The target is a resolvase/invertase-type recombinase catalytic domain-containing protein from Vibrionaceae, possibly a single domain of it, and the binder is an antibody Fv. Every structure and outcome here is an in silico prediction, with binding judged from a modelled interface rather than measured.

Target: MKRIGFVLLDQDREMQSYELNKAGCNAVIESLCIDDAIEQLSEGDVLVLWRMDKLAQSVEELKPKLDRVQGCGACLELIFEGLNTCDDGEWLSQLIEVVNKL

Starting design: VH: DVQLQESGPSLVKPSQTLSLTCSVTGDSISNIVWSWIRKFPGNRLEYMGYVLNNGIAFYNPSLKSRISITRDTSKNQYYLDLNSVTTEDTATYYCANKNLDYWGQGTLVTVSA VL: DIVLTQSPATLSVTPGNSVSLSCRASQSVFLVLHWYQQKSHESPRLLIKAGFFLNSGIPSRFSGSGSGTDFTLSINSVETEDFGMYFCQQDEGASSTFGGGTKLEIK

A model of the two together, with the target as the first chain:
């Protein structure tokens, strides 16, 4: 089980790096595209982000990204929102359903 | 858990520098990012800026020429300096963490001749 | 700067009834709109994160909805402890802005 942190290269880069450093990650990937981090996920891994808006920039993008994380068998941890889908096996599916209604 | 207390003068004259201190107790200050927010008469809130643990600060563009946010980790203290104040800077000043889920009590600062 | 316009400015309600508070943004806001409560003589209290995540310790009668430019805070069956000011915020780092607030008061 690896904890893969993602830092989106935007105006919040320093804040993201700070929070991920505090949370503890096995690796931190900094990129303009989160797909670079998702590609590193294996079953049982955790994708760690500071805040959900760093996963995607629109509702249309958000659902496919969540589907890919779920499809890998990985968990999602969102530090700001206080979300950890590793602790609740159905949480990611529930989140995807909520996002579909946005 | 974490407790925040603002301190400083309650009255500042125009053109002077408003200087406030946020004192933090509880968890280690080195693991938290701190912000300053103010509330004007009439209930308008303004986000002023924040400082990272490494000392890099980020400021509201409307204040950028007048504001400084700094820290002293050995004292668990965070500081706000606002230069060249006018009566329009009269407000209740709060320190808070960056996520804005821990706030101090607030301190009213009046700018008056 | 993103301007957040809250409406109504004041909302009078009898306890037990449900209410909805509006926050409208001048530009689209995605997942960084948050809701706060401030009672008289108290500091603000974070209620809702990212438009719909309930903050720890907040009663389930509070909920948030909306996206883009139109956001709503709903209070199901208002209790006397709920009266006070409510603010929305968009979190753009140091460029963050707050709405002008809605006062919830007893009818």
């Amino acid at each position: 089980m690896k904890r893969i942190g993602f830092v989106l290269l935007d105006q919040d880069r320093e804040m993201q790096s700070y929070e991920l450093n505090k949370a503890g990650c096995n690796a931190v990937i900094e990129s303009l595209c989160i797909d670079d981090a998702i590609e590193q996920l294996s079953e049982g891994d955790v994708l760690v982000l500071w805040r959900m808006d760093k996963l995607a920039q629109s509702v249309e993008e958000l659902k496919p990204k969540l589907d890919r994380v779920q499809g890998c068998g990985a968990c999602l941890e969102l530090i700001f929102e206080g979300l950890n889908t590793c602790d609740d096996g159905e949480w990611l599916s529930q989140l995807i359903e909520v996002v579909n209604k946005l | 858990d974490v407790q925040l207390q603002e301190s400083g003068p309650s009255l500042v004259k125009p053109s002077q520098t408003l200087s406030l201190t946020c004192s933090v107790t509880g968890d280690s200050i080195s693991n938290i990012v701190w912000s300053w927010i103010r509330k004007f008469p009439g209930n308008r809130l303004e986000y002023m800026g924040y400082v990272l643990n490494n000392g890099i600060a980020f400021y509201n563009p409307s204040l950028k020429s007048r504001i400084s946010i700094t820290r002293d980790t050995s004292k668990n203290q965070y500081y706000l300096d606002l230069n060249s104040v006018t009566t329009e800077d009269t407000a209740t000043y709060y320190c808070a963490n960056k996520n804005l889920d821990y706030w101090g009590q607030g301190t009213l600062v009046t700018v008056s001749a | 700067d993103i301007v957040l316009t809250q409406s109504p400015a004041t909302l009078s309600v009898t306890p037990g009834n449900s209410v909805s508070l509006s926050c409208r943004a001048s530009q689209s806001v995605f997942l960084v709109l948050h809701w706060y409560q401030q009672k008289s003589h108290e500091s603000p209290r974070l209620l809702i994160k990212a438009g719909f995540f309930l903050n720890s310790g907040i009663p389930s009668r509070f909920s948030g909805s909306g996206s883009g430019t139109d956001f709503t805070l709903s209070i199901n069956s208002v209790e006397t402890e709920d009266f006070g000011m409510y603010f929305c915020q968009q979190d753009e780092g140091a460029s963050s802005t707050f709405g002008g607030g809605t006062k919830l008061e007893i009818k």

Numbering runs sequentially along each chain, and binder residues are marked VH or VL.

VH lies along a target helix. VH Leu52 and Phe58 pack on its Glu14, VH Val33 covers Met15 and Tyr18, and backbone hydrogen bonds link VH Asn31 and Ile32 to Tyr18. In CDR-H3, VH Asn99 touches target Phe80, while VH Lys98 rests on Met15, close to the like charge of Arg51.

VL covers the neighbouring surface. VL Phe30 spreads over target Gln57, Ser58, Val59 and Leu62, and VL Leu31 meets Met52 and Asp53. VL His34 and Lys49 contact target Phe80, VL Phe52 reaches Val98, and VL Phe53 lies on Met52 and Glu81. VL Asp91 forms a salt bridge with target Arg51.

## Variant 1

VH I32L + VL F52Y ranks about level with the starting design, which remains the incumbent. VH Leu32 keeps the hydrogen bond to target Tyr18, as suits a contact made through backbone. VL Tyr52 packs on target Val98 just as phenylalanine does, and its hydroxyl finds no partner.

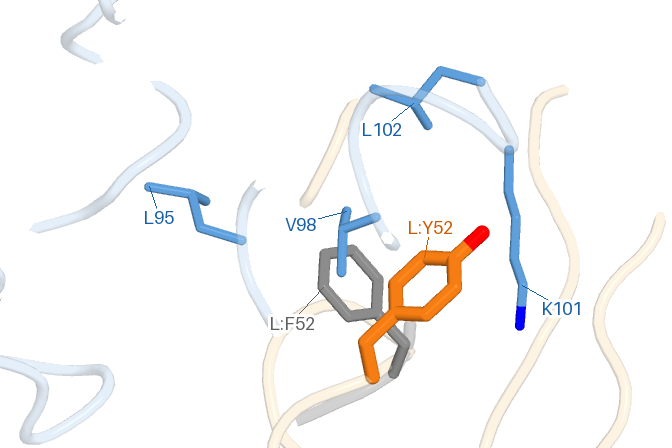
VL F52Y near target Leu95, Val98 and Leu102, with the old side chain gray, the new one orange and target residues blue. The close-ups each come from a single predicted structure, whose polar contacts are dashed; the text counts only contacts that most of the models share.

## Variant 2

VH L52F + VH I56K is expected to be a stronger binder and becomes the incumbent. Where VH Leu52 reaches only target Glu14, phenylalanine also covers Met15 and Tyr18. VH Ile56 has no steady contact, but lysine packs on target Glu14 and forms a salt bridge with it. Broader packing and a complementary charge are both plausible gains, though their shares cannot be separated.

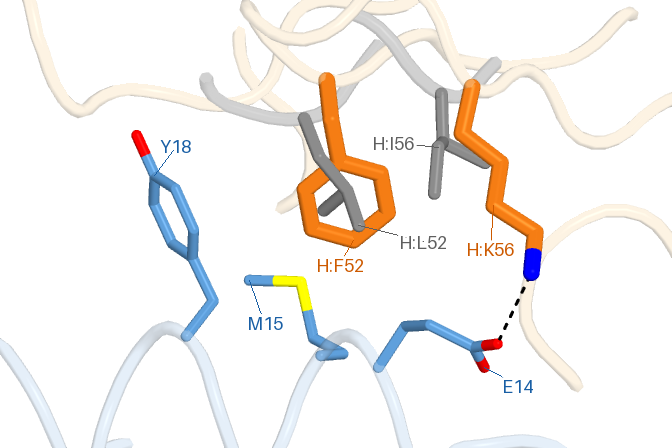
VH L52F + VH I56K beside target Glu14, Met15 and Tyr18.

## Variant 3

Predicted affinity is much lower for VH F58V + VH N99Y + VL F30L. VH Val58 loses target Glu14. VL Leu30 keeps target Val59 and picks up Leu102, but gives up Asp53, Gln57, Ser58 and Leu62. VH Tyr99, by contrast, adds packing on target Met15, Glu19 and Trp50, with hydrogen bonds to the last two. Losing the aromatic rings probably outweighs those additions.

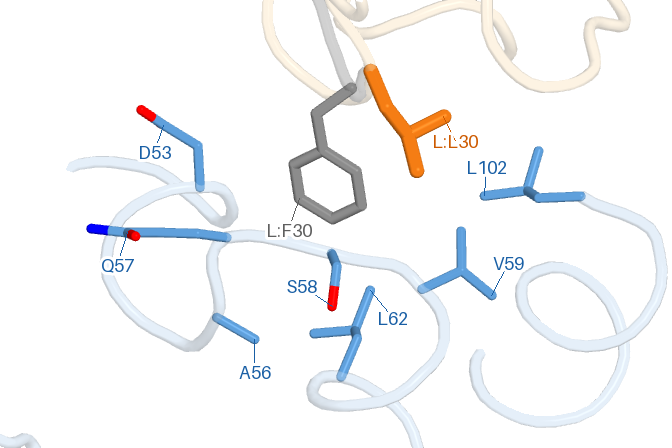
VL F30L with target Asp53, Gln57, Ser58, Val59, Leu62 and Leu102.

## Variant 4

VH F52Y + VH N53I + VL F52M scores far below the incumbent. VH Tyr52 holds only target Glu14, suggesting that a hydroxyl fits poorly where the plain ring meets Met15 and Tyr18. VH Ile53 packs more firmly on Tyr18 than asparagine does, but VH Lys56 and Phe58 stop packing on Glu14. VL Met52 merely grazes target Val98, whereas phenylalanine covers both it and Leu95.

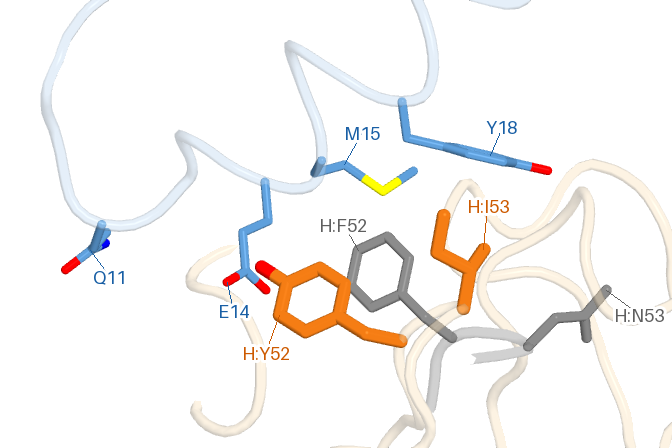
VH F52Y + VH N53I near target Gln11, Glu14, Met15 and Tyr18.

## Variant 5

With VH S30D + VH N99D + VL F53L, predicted affinity is essentially unchanged, and the incumbent stays. VH position 30 has no steady contact either way, and VH Asp99 touches target Phe80 as asparagine does. VL Leu53 keeps target Glu81 and Leu83 but releases Met52, which VL Leu31 picks up. The ring at VL 53 appears dispensable.

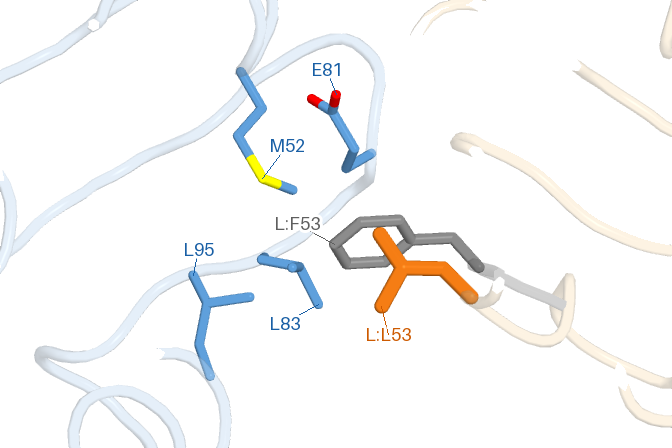
VL F53L among target Met52, Glu81, Leu83 and Leu95.

## Variant 6

VH F52W + VL L31D is far less likely to bind, by the model. No reliable pose emerges, so there are no new contacts to read. Tryptophan may be too bulky for the spot VH Phe52 fills against target Glu14, Met15 and Tyr18. Aspartate also puts a charge where VL Leu31 makes a hydrophobic contact with target Leu102.

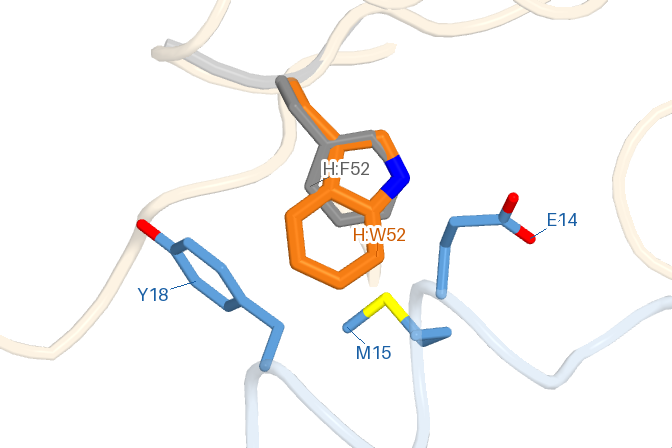
VH F52W laid onto the earlier design's pose, beside target Glu14, Met15 and Tyr18.

## Variant 7

VH F52L + VL F30L + VL F53W ranks much lower than the incumbent. Returning VH 52 to leucine forfeits target Met15 and Tyr18, and VL Leu30 retains only Ser58 and Val59. VL Trp53 trades target Glu81 and Leu83 for Trp91 and Leu95. Both leucines cover less surface than the rings they replace, a likely source of the drop.

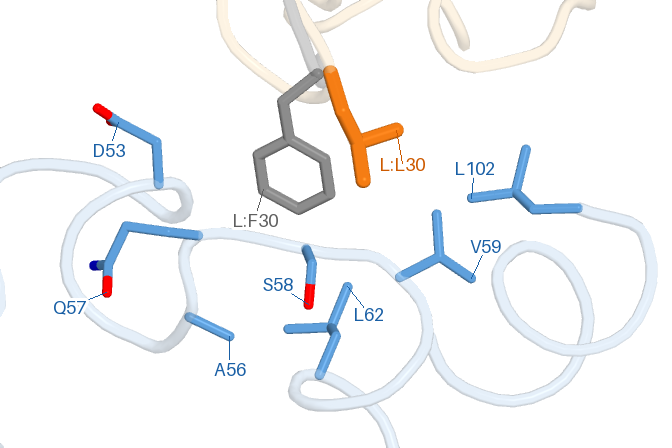
VL F30L against target Asp53, Gln57, Ser58, Val59 and Leu62.

## Variant 8

VH N31E + VL V32F is expected to be a much weaker binder. VH Glu31 keeps the backbone hydrogen bond to target Tyr18 but loses both bonding and packing with Lys22, despite its opposite charge. VL Phe32 adds target Met52 to valine's contacts with Arg51 and Asp53. Elsewhere, VH Phe58 leaves target Glu14 and VL Phe30 leaves Leu62, so the extra bulk may shift the Fv.

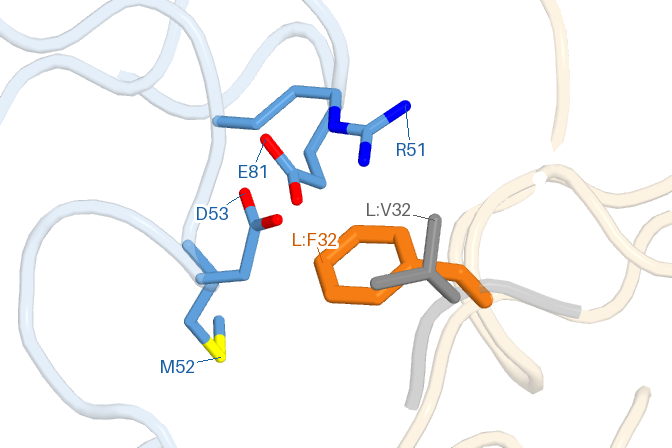
VL V32F beside target Arg51, Met52, Asp53 and Glu81.

## Variant 9

For VL H34Y + VL F53R, predicted affinity falls sharply. VL Tyr34 packs on target Phe80 as histidine does. VL Arg53 hydrogen-bonds to the backbone of target Glu81 and Gly82 and keeps Leu83, but no longer packs on Met52 or Glu81. Burying a charge on this partly hydrophobic patch may be costly, although the tyrosine could also contribute.

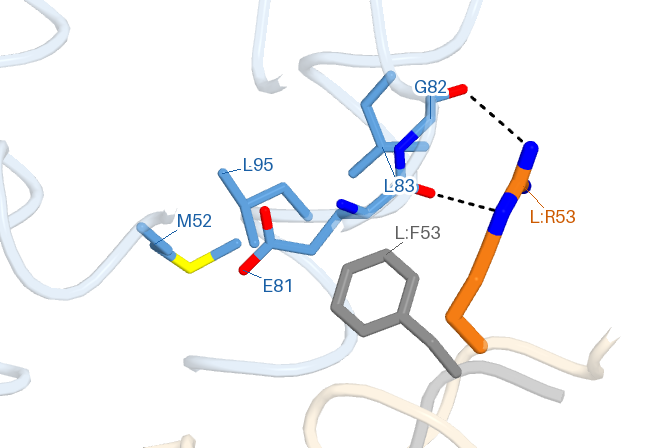
VL F53R near target Met52, Glu81, Gly82 and Leu83.

## Variant 10

VH V33D + VH K56R + VH F58Y scores well below the incumbent. VH Arg56 preserves the salt bridge with target Glu14, and VH Tyr58 exchanges packing on that residue for a hydrogen bond. VH Asp33 loses target Met15 and sits near the negative Glu19. Replacing hydrophobic contact with repulsion looks like the main liability.

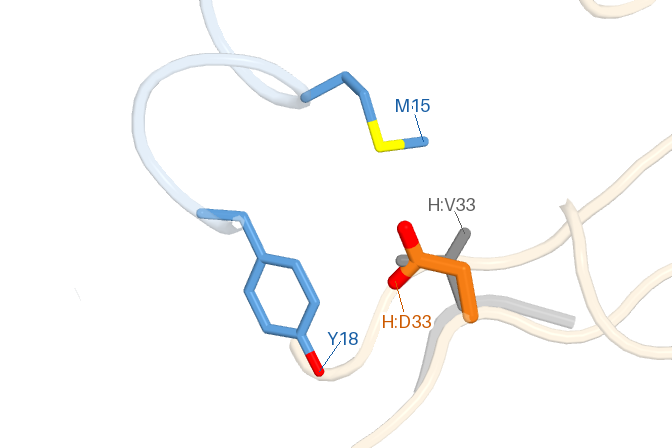
VH V33D beside target Met15 and Tyr18.

## Variant 11

VH N99Y + VL L31F + VL F53L ranks higher and takes over as the incumbent. VH Asn99 touches only target Phe80, while tyrosine also packs on Met15, Glu19 and Trp50 and hydrogen-bonds to the latter two. A ring with a polar tip suits this mixed pocket. VL Phe31 exchanges target Leu102 for Met52 and Val99, VL Leu53 keeps only Glu81, and VL Asp91 gains a backbone hydrogen bond to Arg51.

The same tyrosine appears in variant 3, which points to the accompanying changes as the trouble there. Even here, its own contribution is not isolated.

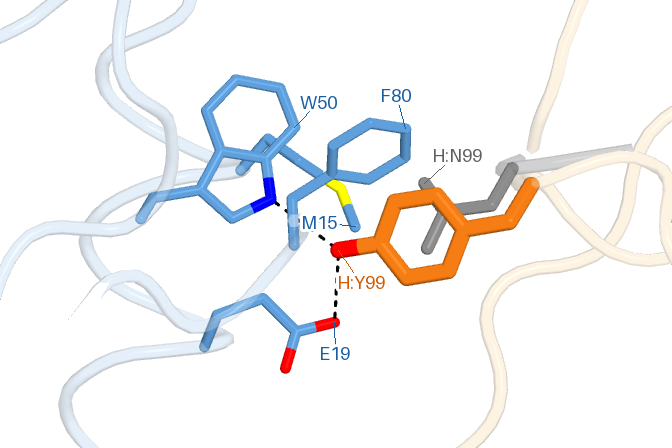
VH N99Y among target Met15, Glu19, Trp50 and Phe80.

## Variant 12

By the model, VH I32F + VL F30L + VL D91G is much less likely to bind. It yields no dependable pose. In the incumbent, VL Phe30 spans target Met52, Asp53 and Ala56 through Val59, and VL Asp91 holds Arg51. Shrinking the ring and removing the salt bridge could undo VL's grip, while the effect of VH Phe32 is unknown.

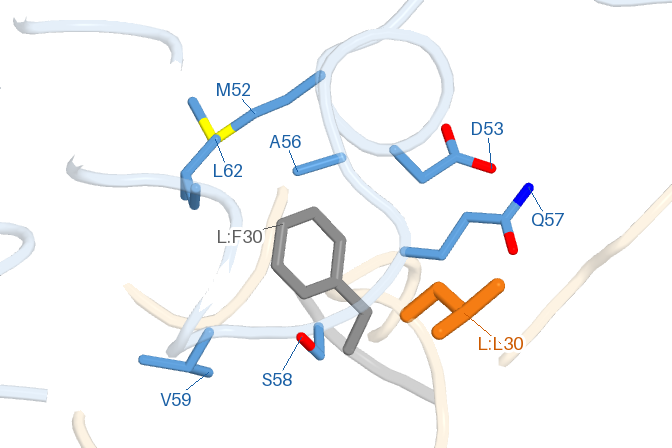
VL F30L with target Met52, Asp53 and Ala56 through Val59.

## Variant 13

VH F58R + VL L53Y + VL D91E ranks far lower. Again the model cannot settle on a pose, so contacts offer no explanation. The changes remove the VH ring on target Glu14, enlarge the VL side chain on Glu81 and lengthen the partner of Arg51. Keeping a negative charge at VL 91 is not enough to sustain this combination.

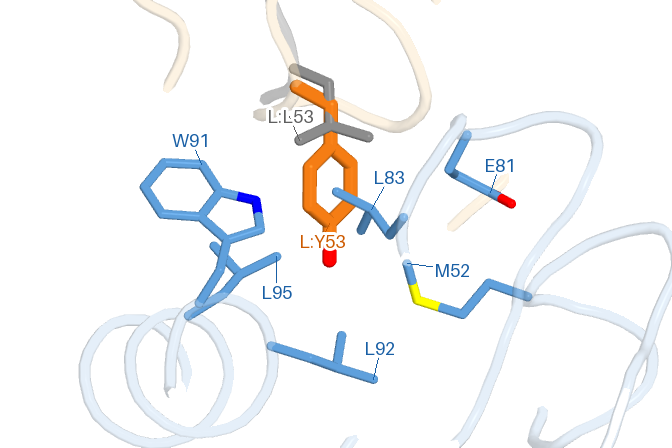
VL L53Y near target Met52, Glu81, Trp91 and Leu95.

## Variant 14

Predicted affinity is much lower with VL F31Y + VL F52L + VL L53F. VL Tyr31 gains hydrogen bonds to target Glu81 and the Met52 backbone but leaves Val99. VL Leu52 swaps target Leu95 for Leu102, and VL Phe53 adds Val98. Meanwhile VL Phe30 loses target Met52 and Ala56, and VL Asp91 loses its backbone bond to Arg51. The new contacts may come at the expense of better ones nearby.

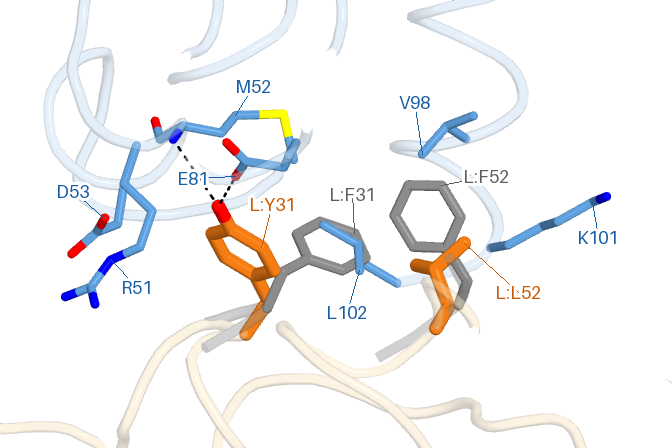
VL F31Y + VL F52L with target Met52, Asp53, Glu81, Val98 and Leu102.

## Variant 15

VH F58L + VH Y99W + VL F30P is expected to be a far weaker binder. VH Leu58 loses target Glu14, as valine did. VH Trp99 packs on target Glu19, Ile79 and Phe80, but lacks tyrosine's hydrogen bonds and its contacts with Met15 and Trp50. VL Pro30 retains only target Gln57. All three sites lose interactions, so any could contribute.

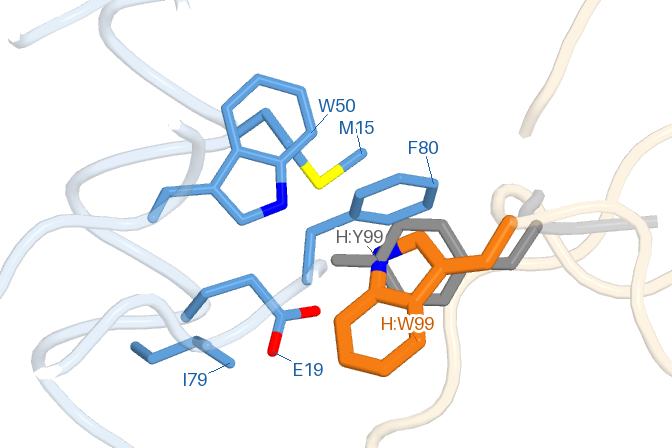
VH Y99W among target Met15, Glu19, Trp50, Ile79 and Phe80.

## Variant 16

VH I32H + VH K98R + VL N55E scores above the incumbent and replaces it. VH His32 only brushes target Tyr18, without isoleucine's backbone bond. VH Arg98 packs on target Met15 as lysine does, and lies near the like charge of Arg51. VL position 55 has no steady contact before or after. These contacts do not explain the gain.

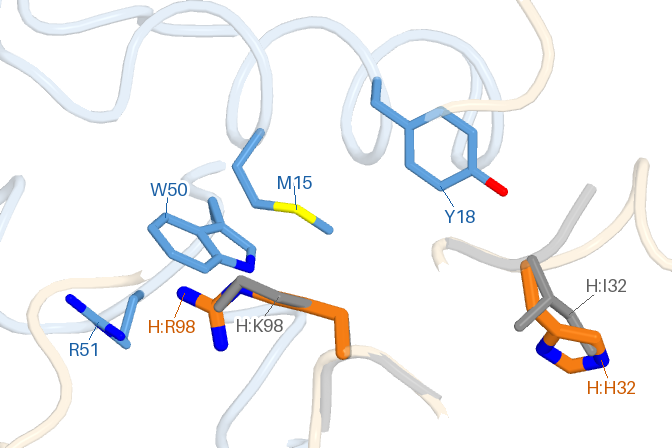
VH K98R + VH I32H near target Met15, Tyr18, Trp50 and Arg51.

## Variant 17

VH V33I + VH Y99H + VL L53F ranks far below the incumbent. VH Ile33 keeps valine's packing on target Met15 and Tyr18. VH His99 still hydrogen-bonds to target Glu19, but loses packing on it and the bond to Trp50, perhaps because it is shorter. VL Phe53 keeps target Glu81 but drops Trp91, and VL Asp91 loses its backbone bond to Arg51.

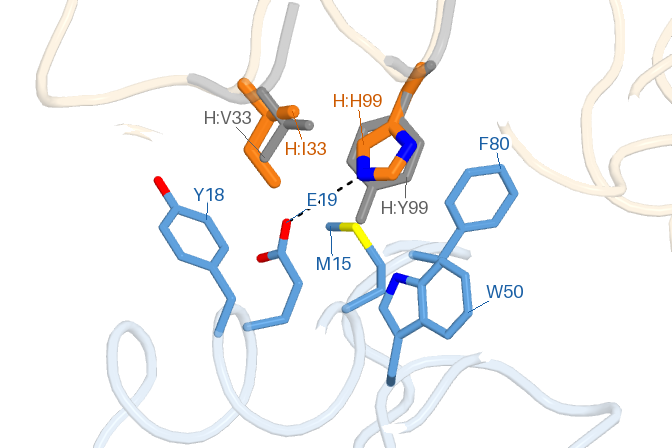
VH Y99H + VH V33I with target Met15, Tyr18, Glu19, Trp50 and Phe80.

## The final design

Variant 16 is the best overall, with a confidently modelled interface and a predicted affinity far higher than the start's. It carries VH I32H + L52F + I56K + K98R + N99Y and VL L31F + F53L + N55E.

Final design: VH: DVQLQESGPSLVKPSQTLSLTCSVTGDSISNHVWSWIRKFPGNRLEYMGYVFNNGKAFYNPSLKSRISITRDTSKNQYYLDLNSVTTEDTATYYCANRYLDYWGQGTLVTVSA VL: DIVLTQSPATLSVTPGNSVSLSCRASQSVFFVLHWYQQKSHESPRLLIKAGFLLESGIPSRFSGSGSGTDFTLSINSVETEDFGMYFCQQDEGASSTFGGGTKLEIK

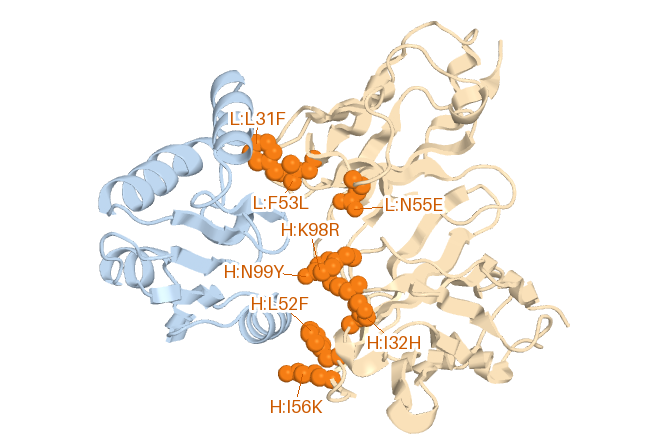
The final complex, with the target pale blue, the binder pale orange and side chains that differ from the start as orange spheres.

## What the target wants

Since changes always come in groups, preferences at single positions remain inferences. Along the target helix bearing Glu14, Met15 and Tyr18, the predictions favor phenylalanine at VH 52 and 58, valine at VH 33 and a positive side chain at VH 56 to pair with Glu14. VH Asn31 supplies backbone bonds to target Tyr18 and Lys22. At VH 99 they favor tyrosine, which packs among target Met15 and Phe80 while hydrogen-bonding to Glu19 and Trp50.

In VL, they favor phenylalanine at 30 across the target's Ala56 to Leu62 stretch, at 31 against Met52 and the hydrophobic residues near the C-terminus, and at 52 on Leu95 and Val98. Leucine suffices at VL 53. VL Val32 and Asp91 hold target Arg51, and VL His34 and Lys49 hold Phe80.

The predictions disfavor designs that shrink the rings at VL 30 or VH 58, alter the size of VH Phe52 or Tyr99, put charges at VH 33, VL 31 or VL 53, or disturb the salt bridge with target Arg51. Added hydrogen bonds seem a poor trade when established packing is lost.